# Antibody Fv mutants against small ribosomal subunit protein bS6

The target is the bacterial small ribosomal subunit protein bS6: MRNYEIMFIVRPTLGEDEVKKVVKDFSDIITKNGGKVTKEENMGQRELAYEIKDFKSGYYFVFEVEAKDNKAIKEFDRLALINNDIVRHLITKVEE

The starting Fv, numbered sequentially along each chain, is: VH: DVQLQESGPSLVKPSQTLSLTCSVTGDSISIKRWSWIRKFPGNRLEYMGFVDAFALTNYNPSLKSRISITRDTSKNQYYLDLNSVTTEDTATYYCANKTLKYWGQGTLVTVSA VL: DIVLTQSPATLSVTPGNSVSLSCRASQSVENRLHWYQQKSHESPRLLIKYASQLVSGIPSRFSGSGSGTDFTLSINSVETEDFGMYFCQQSEATLDTFGGGTKLEIK

In silico complex, binder last:
């Protein structure tokens, strides 16, 4: 069993309900691809350390993910790279 | 083989800024979250805050107006600055990863006139 | 803030006997409760993660149990190297908190 941490930032121009849908959609990507989101953490709206995709802030989230393989996190990565609502993301394998 | 090592002064005068460096080997600081913790005389541990992979910070509310955690990914180091110290800030300071599995050796900082 | 209350503050034990240390959280931390040992002049050492998972390299005489708000660290047949401070720590909140510690000392 593998453990992952996914950090991602949703663009600040979305309304509250739109942000919730983005987060839900990306949580569903994990579960539809054999993973489990064991914790979802809303870090709030944050000013970014530097401007990314012309944004100076965003809504910051962390998923803790458990999966038997890397299928779920690969699909998350692929869709996050092409989604205009995702400012930045990073997937890290957690040791042990 | 993640290793962390604190460095900095062992004595700081009241009202000055306490500044510490954590040097990390065996992992890149750019991709994970990294913490500062302190232990007061009397064995009380306090989680001070962390810096994350996006260089964003989260601070203990009791320290928010005084604390700054920064990093230099080119040196694989991250830093603690604690402003306006008093004798109540005398403690052993630890750097650690976010899961608190890997800790530095700790450095005692005494705040005294 | 999630407050962790450890009891007892001090526990005196003869080597070979078994002990249990308590940690209670002010609100549920689910299974995100971890146990550390700290001996004099050393950094904390992680013993148990996620309430009950023994960390690689930690002797099997250590075990953890509980969920939600009530947690226990057990040491079967205490050895002389086990004396020192024990802390619980939660990672459910964004910022971690620690218990006040239990000192395990020789009787």
């Amino acid at each position: 069993m593998r453990n992952y941490e996914i950090m991602f930032i949703v663009r600040p121009t979305l309304g509250e309900d739109e942000v919730k849908k983005v987060v839900k959609d990306f949580s569903d990507i994990i579960t539809k691809n054999g993973g489990k989101v064991t914790k979802e953490e809303n870090m709030g709206q944050r000013e970014l350390a530097y401007e990314i995709k012309d944004f100076k802030s965003g809504y910051y989230f962390v998923f803790e993910v458990e999966a038997k393989d890397n299928k779920a996190i690969k699909e998350f990565d692929r869709l996050a790279l092409i989604n205009n609502d995702i400012v930045r993301h990073l997937i890290t394998k957690v040791e042990e | 083989d993640v290793q962390l090592q604190e460095s900095g002064p062992s004595l700081v005068k009241p009202s000055q800024t306490l500044s510490l460096t954590c040097s990390v080997t065996g992992d890149s600081i750019s991709i994970k979250r990294w913490s500062w913790i302190r232990k007061f005389p009397g064995n009380r541990l306090e989680y001070m805050g962390f810096v994350d992979a996006f260089a964003l910070t989260n601070y203990n509310p009791s320290l928010k107006s005084r604390i700054s955690i920064t990093r230099d990914t080119s040196k694989n180091q991250y830093y603690l600055d604690l402003n306006s110290v008093t004798t109540e800030d005398t403690a052993t300071y630890y750097c650690a990863n976010k899961t608190l599995k890997y800790w530095g050796q700790g450095t005692l900082v005494t705040v005294s006139a | 803030d999630i407050v962790l209350t450890q009891s007892p503050a001090t526990l005196s034990v003869t080597p070979g006997n078994s002990v249990s240390l308590s940690c209670r959280a002010s609100q549920s931390v689910e299974n995100r409760l971890h146990w550390y040992q700290q001996k004099s002049h050393e950094s904390p050492r992680l013993l148990i993660k996620y309430a009950s998972q023994l960390v690689s390299g930690i002797p099997s005489r250590f075990s953890g149990s509980g969920s939600g708000t009530d947690f226990t660290l057990s040491i079967n047949s205490v050895e002389t190297e086990d004396f020192g401070m024990y802390f619980c720590q939660q990672s459910e909140a964004t910022l971690d908190t620690f218990g006040g510690g239990t000192k395990l000392e020789i009787k």

All structures and binding outcomes here are computed, not measured.

## The heavy CDR-H1 and CDR-H2 loops and light CDR-L3

The first mutant changes heavy lysine 32 to arginine and heavy leucine 56 to phenylalanine, and predicted binding is stronger than at the start. Heavy Lys32 has no stable partner, whereas Arg32 hydrogen-bonds to the backbone of target Lys93. Heavy Phe56 keeps the leucine's contacts with target Arg46, Leu48 and Tyr60 and also reaches Ile9. Either replacement could account for the gain, and both enter the running best.

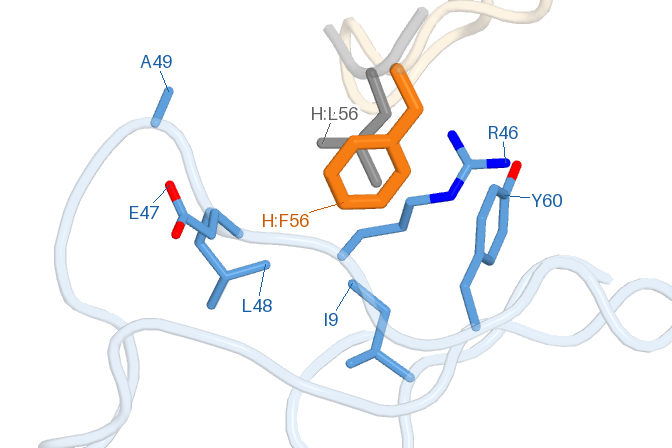
Heavy leucine 56 to phenylalanine, with the old side chain gray, the new one orange and target residues, including Ile9, Arg46, Leu48 and Tyr60, blue. These views use one predicted model apiece and draw its polar contacts as dashes; the description keeps to bonds found in a majority of the models.

Changing heavy aspartate 52 to glutamate and light threonine 94 to arginine is predicted to weaken binding greatly. Heavy Glu52 still bonds to target Tyr60 but leaves Met7, and light Arg94 lacks the threonine's hydrogen bond to target Glu41. Heavy Asn58 also loses its bond to target Arg46. The longer side chains may fit poorly here, and neither is kept.

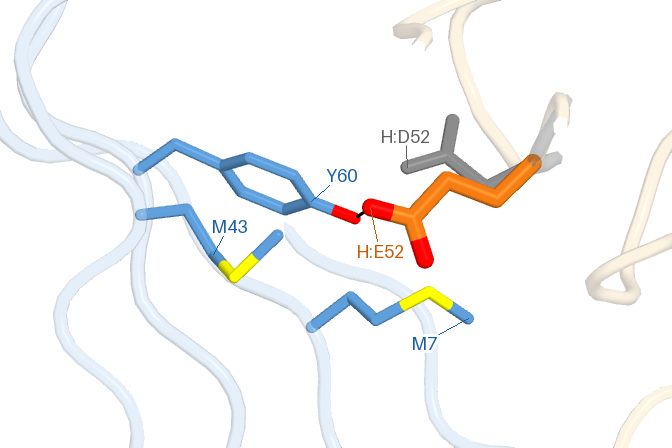
Heavy aspartate 52 to glutamate, beside target Met7, Met43 and Tyr60.

The mutant combining light glutamate 92 to alanine and light aspartate 96 to tyrosine is superior by the score and becomes the running best. Direct contacts do not explain this: light residue 92 bonds to target Lys39 through its backbone either way, and light residue 96 has no lasting contact before or after. The effect may be indirect, as heavy Phe50 now meets target Met43 and heavy Lys98 takes over the salt bridge to target Glu5 from heavy Arg33, although heavy Phe56 loses target Leu48.

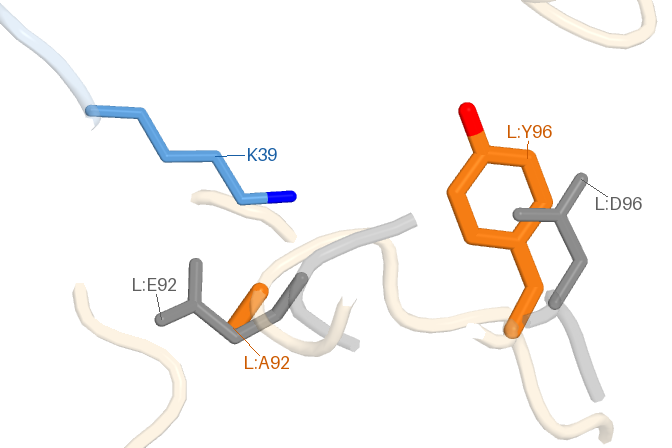
Light glutamate 92 to alanine and light aspartate 96 to tyrosine, shown with target Lys39.

## The aromatic residues of CDR-H2 and their surroundings

Reverting heavy arginine 32 to lysine and heavy phenylalanine 56 to leucine makes predicted binding weaker. In the running best, heavy Arg32 bonds to the target Lys93 backbone and forms a salt bridge with Glu95, while lysine only grazes Glu95. Heavy Leu56 falls short of target Ile9. Although heavy Ile31 gains contact with target Leu90, the result again favors the arginine and phenylalanine pair, which stays.

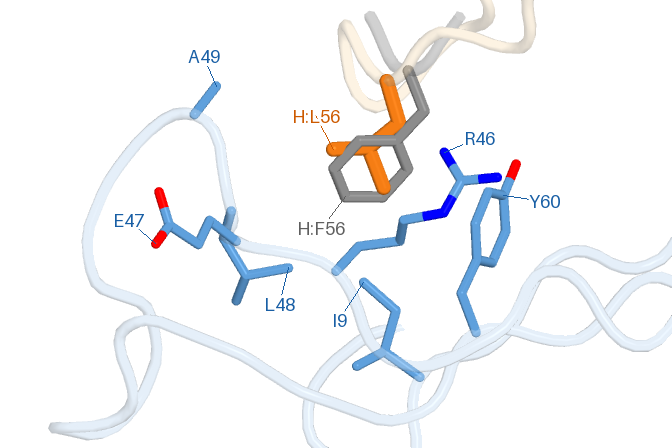
Heavy phenylalanine 56 to leucine, near target Ile9, Arg46 and Tyr60.

With heavy phenylalanine 50 to tyrosine and heavy phenylalanine 54 to tryptophan, the mutant is inferior by the score. Heavy Phe54 sits in a largely hydrophobic patch formed by target Met7, Ile9, Tyr60, Arg88, His89 and Leu90, and tryptophan keeps these contacts while adding Phe8. Heavy Tyr50, however, mostly withdraws from target Met43, light Thr94 loses that residue too, and heavy Arg33 replaces heavy Lys98 in the salt bridge to target Glu5. Poorer packing around Met43 is a plausible cost.

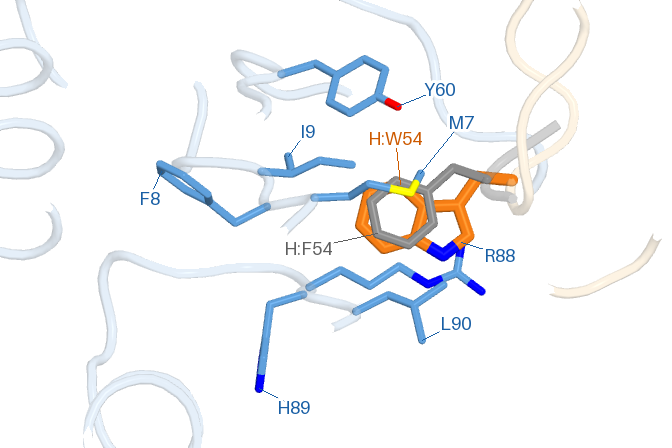
Heavy phenylalanine 54 to tryptophan, among target Met7, Phe8, Ile9, Tyr60 and Leu90.

Changing heavy phenylalanine 54 to tyrosine and heavy phenylalanine 56 to tyrosine is predicted to weaken binding. Heavy Tyr54 gains hydrogen bonds to the backbone of target Met7 and Leu90 but loses His89, and heavy Tyr56 bonds to the target Glu47 backbone but leaves Ile9. Heavy Asp52 also slips off target Met7. The new bonds may not repay the lost packing and the cost of burying hydroxyl groups.

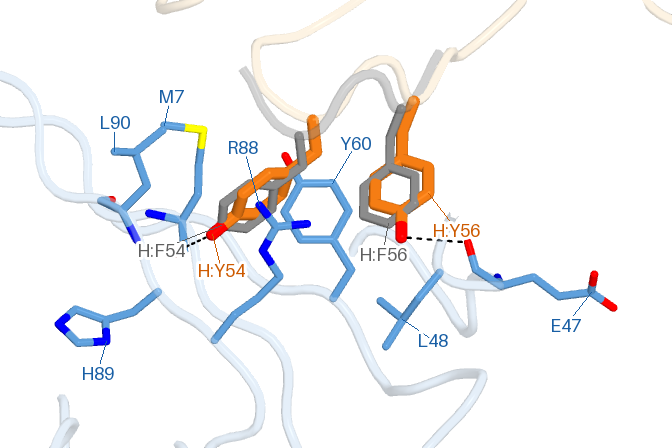
Heavy phenylalanines 54 and 56 to tyrosine, with target Met7, Glu47, Tyr60 and Leu90.

For heavy phenylalanine 56 to tryptophan with heavy lysine 98 to isoleucine, predicted binding is much weaker. Heavy Trp56 retains the old contacts and adds target Glu47 and Leu48. In CDR-H3, however, heavy Ile98 cannot form the lysine's salt bridges to target Glu5 and Glu64, which pass to heavy Arg33. Heavy Asp52 loses target Met7, and heavy Asn58 trades its bond to target Arg46 for contact with Met43. The missing charge, a loop displaced by the bulky ring, or both may be responsible.

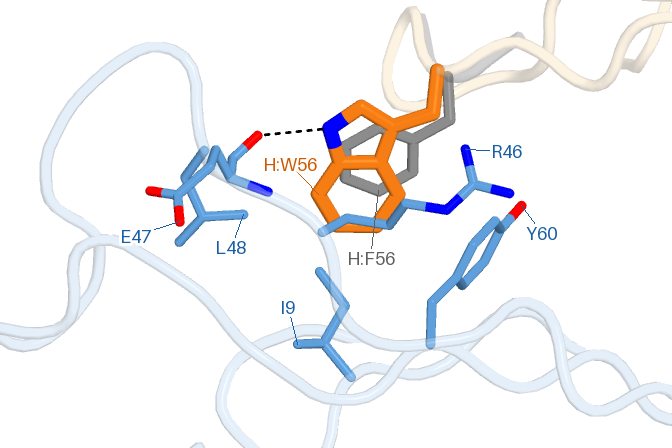
Heavy phenylalanine 56 to tryptophan, beside target Ile9, Arg46, Glu47, Leu48 and Tyr60.

## The Met7 patch and the flanking charged residues

The mutant carrying heavy arginine 33 to methionine and heavy phenylalanine 54 to glutamine is far inferior by the score. In the running best, heavy Arg33 pairs with target Glu41 and heavy Phe54 fills the patch around target Met7. The mutant cannot be placed reliably on the target, so its contacts are unknown. Removing a charge and an aromatic ring together probably leaves too little to anchor it.

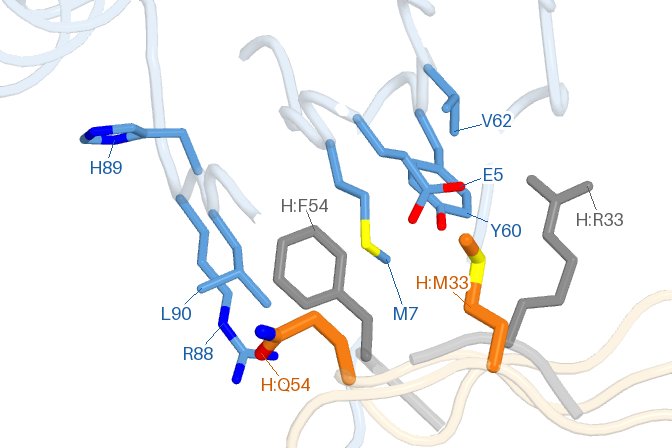
Heavy phenylalanine 54 to glutamine and heavy arginine 33 to methionine, overlaid on the earlier design's pose near target Glu5, Met7, Tyr60 and Leu90.

Changing heavy phenylalanine 54 to asparagine and light arginine 32 to glycine is predicted to weaken binding sharply. Heavy Asn54 touches target Met7 and bonds to Arg88 but leaves the rest of the patch, and heavy Asp52 and Ala53 lose Met7. In CDR-L1, light Gly32 gives up the arginine's hydrogen bonds to target Thr38 and its salt bridge to Glu64. Either loss could be costly.

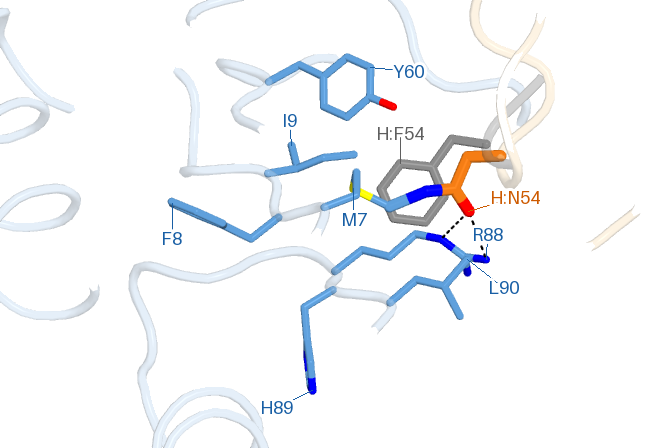
Heavy phenylalanine 54 to asparagine, with target Met7, Ile9, Tyr60, Arg88 and Leu90.

Predicted binding is far weaker for heavy aspartate 52 to isoleucine with heavy phenylalanine 54 to tyrosine. Heavy Ile52 rests against target Tyr60 but cannot hydrogen-bond to it, and no longer reaches Met7. Heavy Tyr54 shifts from target Tyr60, His89 and Leu90 toward the target's Tyr50 and Ile52, while heavy Phe56 loses target Ile9. The aspartate may therefore help hold the loop in position.

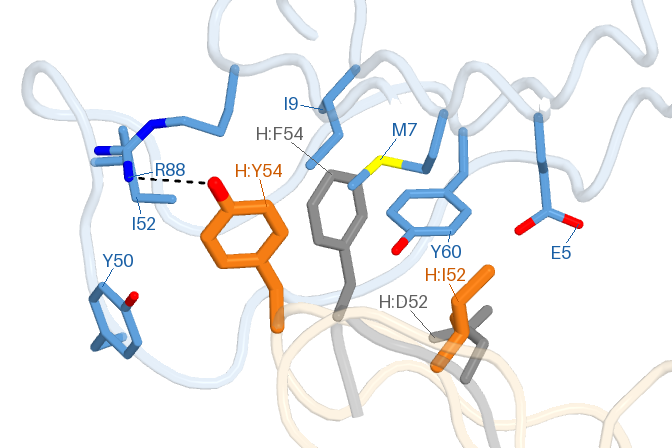
Heavy phenylalanine 54 to tyrosine and heavy aspartate 52 to isoleucine, near target Met7, Tyr50, Ile52, Tyr60 and Arg88.

Pairing heavy arginine 33 to phenylalanine with heavy phenylalanine 56 to tyrosine gives a mutant that is inferior by the score. Heavy Phe33 lies against target Glu5 and Met7 but forfeits the salt bridge to Glu41. Heavy Tyr56 again exchanges target Ile9 for a bond to the Glu47 backbone. The new contacts appear to be worth less in total than those they displace.

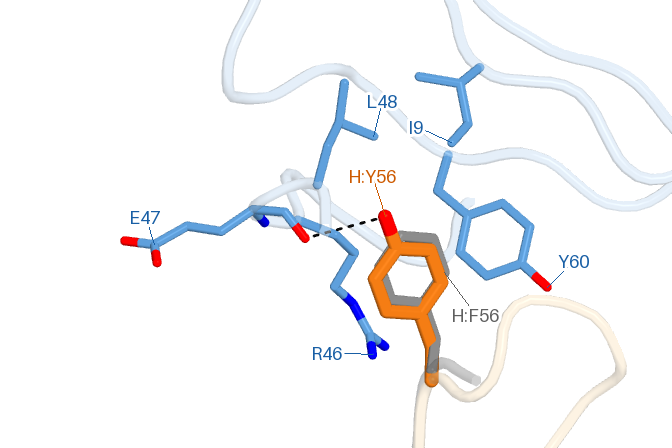
Heavy phenylalanine 56 to tyrosine, beside target Ile9, Arg46, Glu47 and Tyr60.

## CDR-H2 and the light-chain contacts

Changing heavy asparagine 58 to arginine and light lysine 49 to serine is predicted to weaken binding. Heavy Asn58 hydrogen-bonds to target Arg46, whereas arginine puts a like charge beside it, which is probably repulsive. In the framework, light Ser49 loses only the lysine's marginal contact with target Glu96, though its effect is not isolated. Light Thr94 also moves its packing from target Met43 to Glu41.

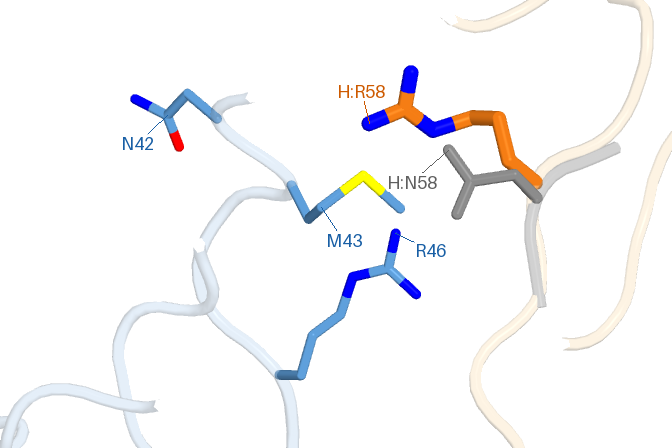
Heavy asparagine 58 to arginine, near target Asn42, Met43 and Arg46.

With heavy phenylalanine 54 to tryptophan and light alanine 92 to leucine, predicted binding is essentially unchanged, and the running best is retained. Heavy Trp54 again covers the patch and adds target Phe8, while light Leu92 preserves the backbone bond to target Lys39. Tryptophan thus seems tolerated, suggesting, without proving, that heavy Tyr50 is the liability in the earlier Trp54 mutant.

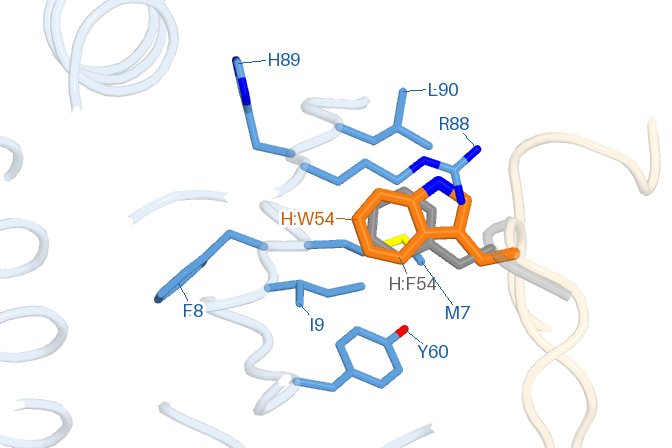
Heavy phenylalanine 54 to tryptophan, with target Met7, Phe8, Tyr60, His89 and Leu90.

The mutant with heavy phenylalanine 54 to glutamate and light arginine 32 to glutamate is greatly inferior by the score. No dependable model of its complex emerges, so any explanation rests on the old contacts. One carboxylate would enter the hydrophobic patch around target Met7, and the other would face target Glu64, turning attraction into likely repulsion.

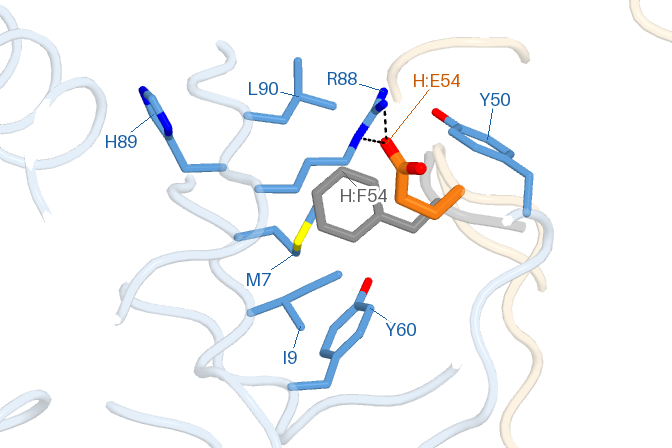
Heavy phenylalanine 54 to glutamate, shown with target Met7, Ile9, Tyr60, Arg88 and Leu90.

Changing heavy aspartate 52 to asparagine and heavy alanine 53 to glycine makes predicted binding much weaker. Heavy Asn52 keeps target Met7 and the hydrogen bond to Tyr60 but no longer packs against that tyrosine. Heavy Gly53, lacking the alanine methyl that rests on target Met7, only brushes Met7 and Leu90. These modest changes do not fully explain so large a drop, and glycine may also loosen the loop.

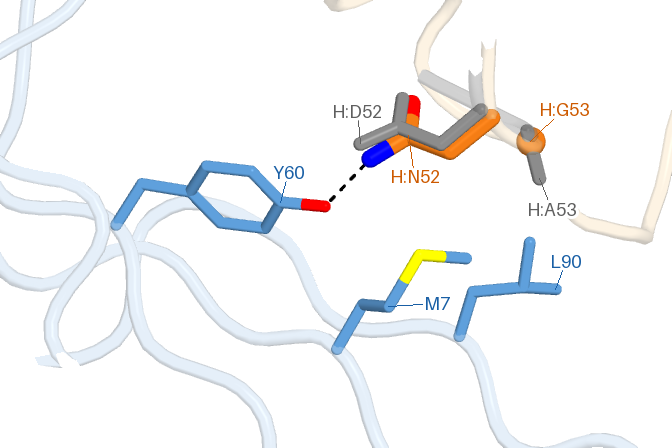
Heavy aspartate 52 to asparagine and heavy alanine 53 to glycine, beside target Met7, Tyr60 and Leu90.

## The whole interface

The best design carries heavy lysine 32 to arginine, heavy leucine 56 to phenylalanine, light glutamate 92 to alanine and light aspartate 96 to tyrosine. Its predicted binding is much stronger than that of the starting Fv, and its interface is modelled with confidence.

Its sequence is: VH: DVQLQESGPSLVKPSQTLSLTCSVTGDSISIRRWSWIRKFPGNRLEYMGFVDAFAFTNYNPSLKSRISITRDTSKNQYYLDLNSVTTEDTATYYCANKTLKYWGQGTLVTVSA VL: DIVLTQSPATLSVTPGNSVSLSCRASQSVENRLHWYQQKSHESPRLLIKYASQLVSGIPSRFSGSGSGTDFTLSINSVETEDFGMYFCQQSAATLYTFGGGTKLEIK

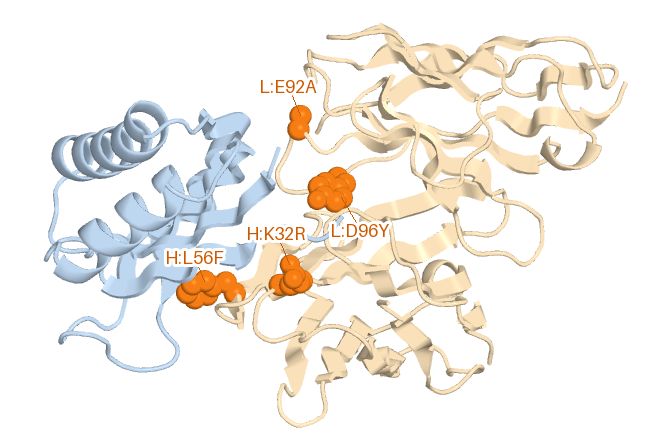
The final complex, with the target pale blue, the binder pale orange and side chains that differ from the start as orange spheres.

The predictions favor a hydrophobic CDR-H2 core over target Met7, Ile9, Tyr60 and Leu90. That means phenylalanine, or perhaps tryptophan, at heavy position 54 and phenylalanine at heavy 56, supported by the compact heavy Asp52 and Ala53. Nearby, heavy Phe50 and light Thr94 cover target Met43, and neutral heavy Asn58 bonds to target Arg46.

Around this core, the predictions favor positive side chains facing the target's glutamates: heavy Arg32 at Glu95, heavy Arg33 at Glu41, heavy Lys98 at Glu5 and Glu64, and light Arg32 at Glu64. Light CDR-L3 holds target Lys39 through its backbone and fares better with the uncharged Ala92 and Tyr96 pair.

Because replacements come in pairs, individual contributions remain inferences. The predictions argue against polar or charged side chains at heavy 54, tyrosine in place of the core phenylalanines, altering heavy Asp52, removing the flanking positive charges, and placing a positive charge beside target Arg46. Extra hydrogen bonds or larger rings do not by themselves ensure stronger predicted binding.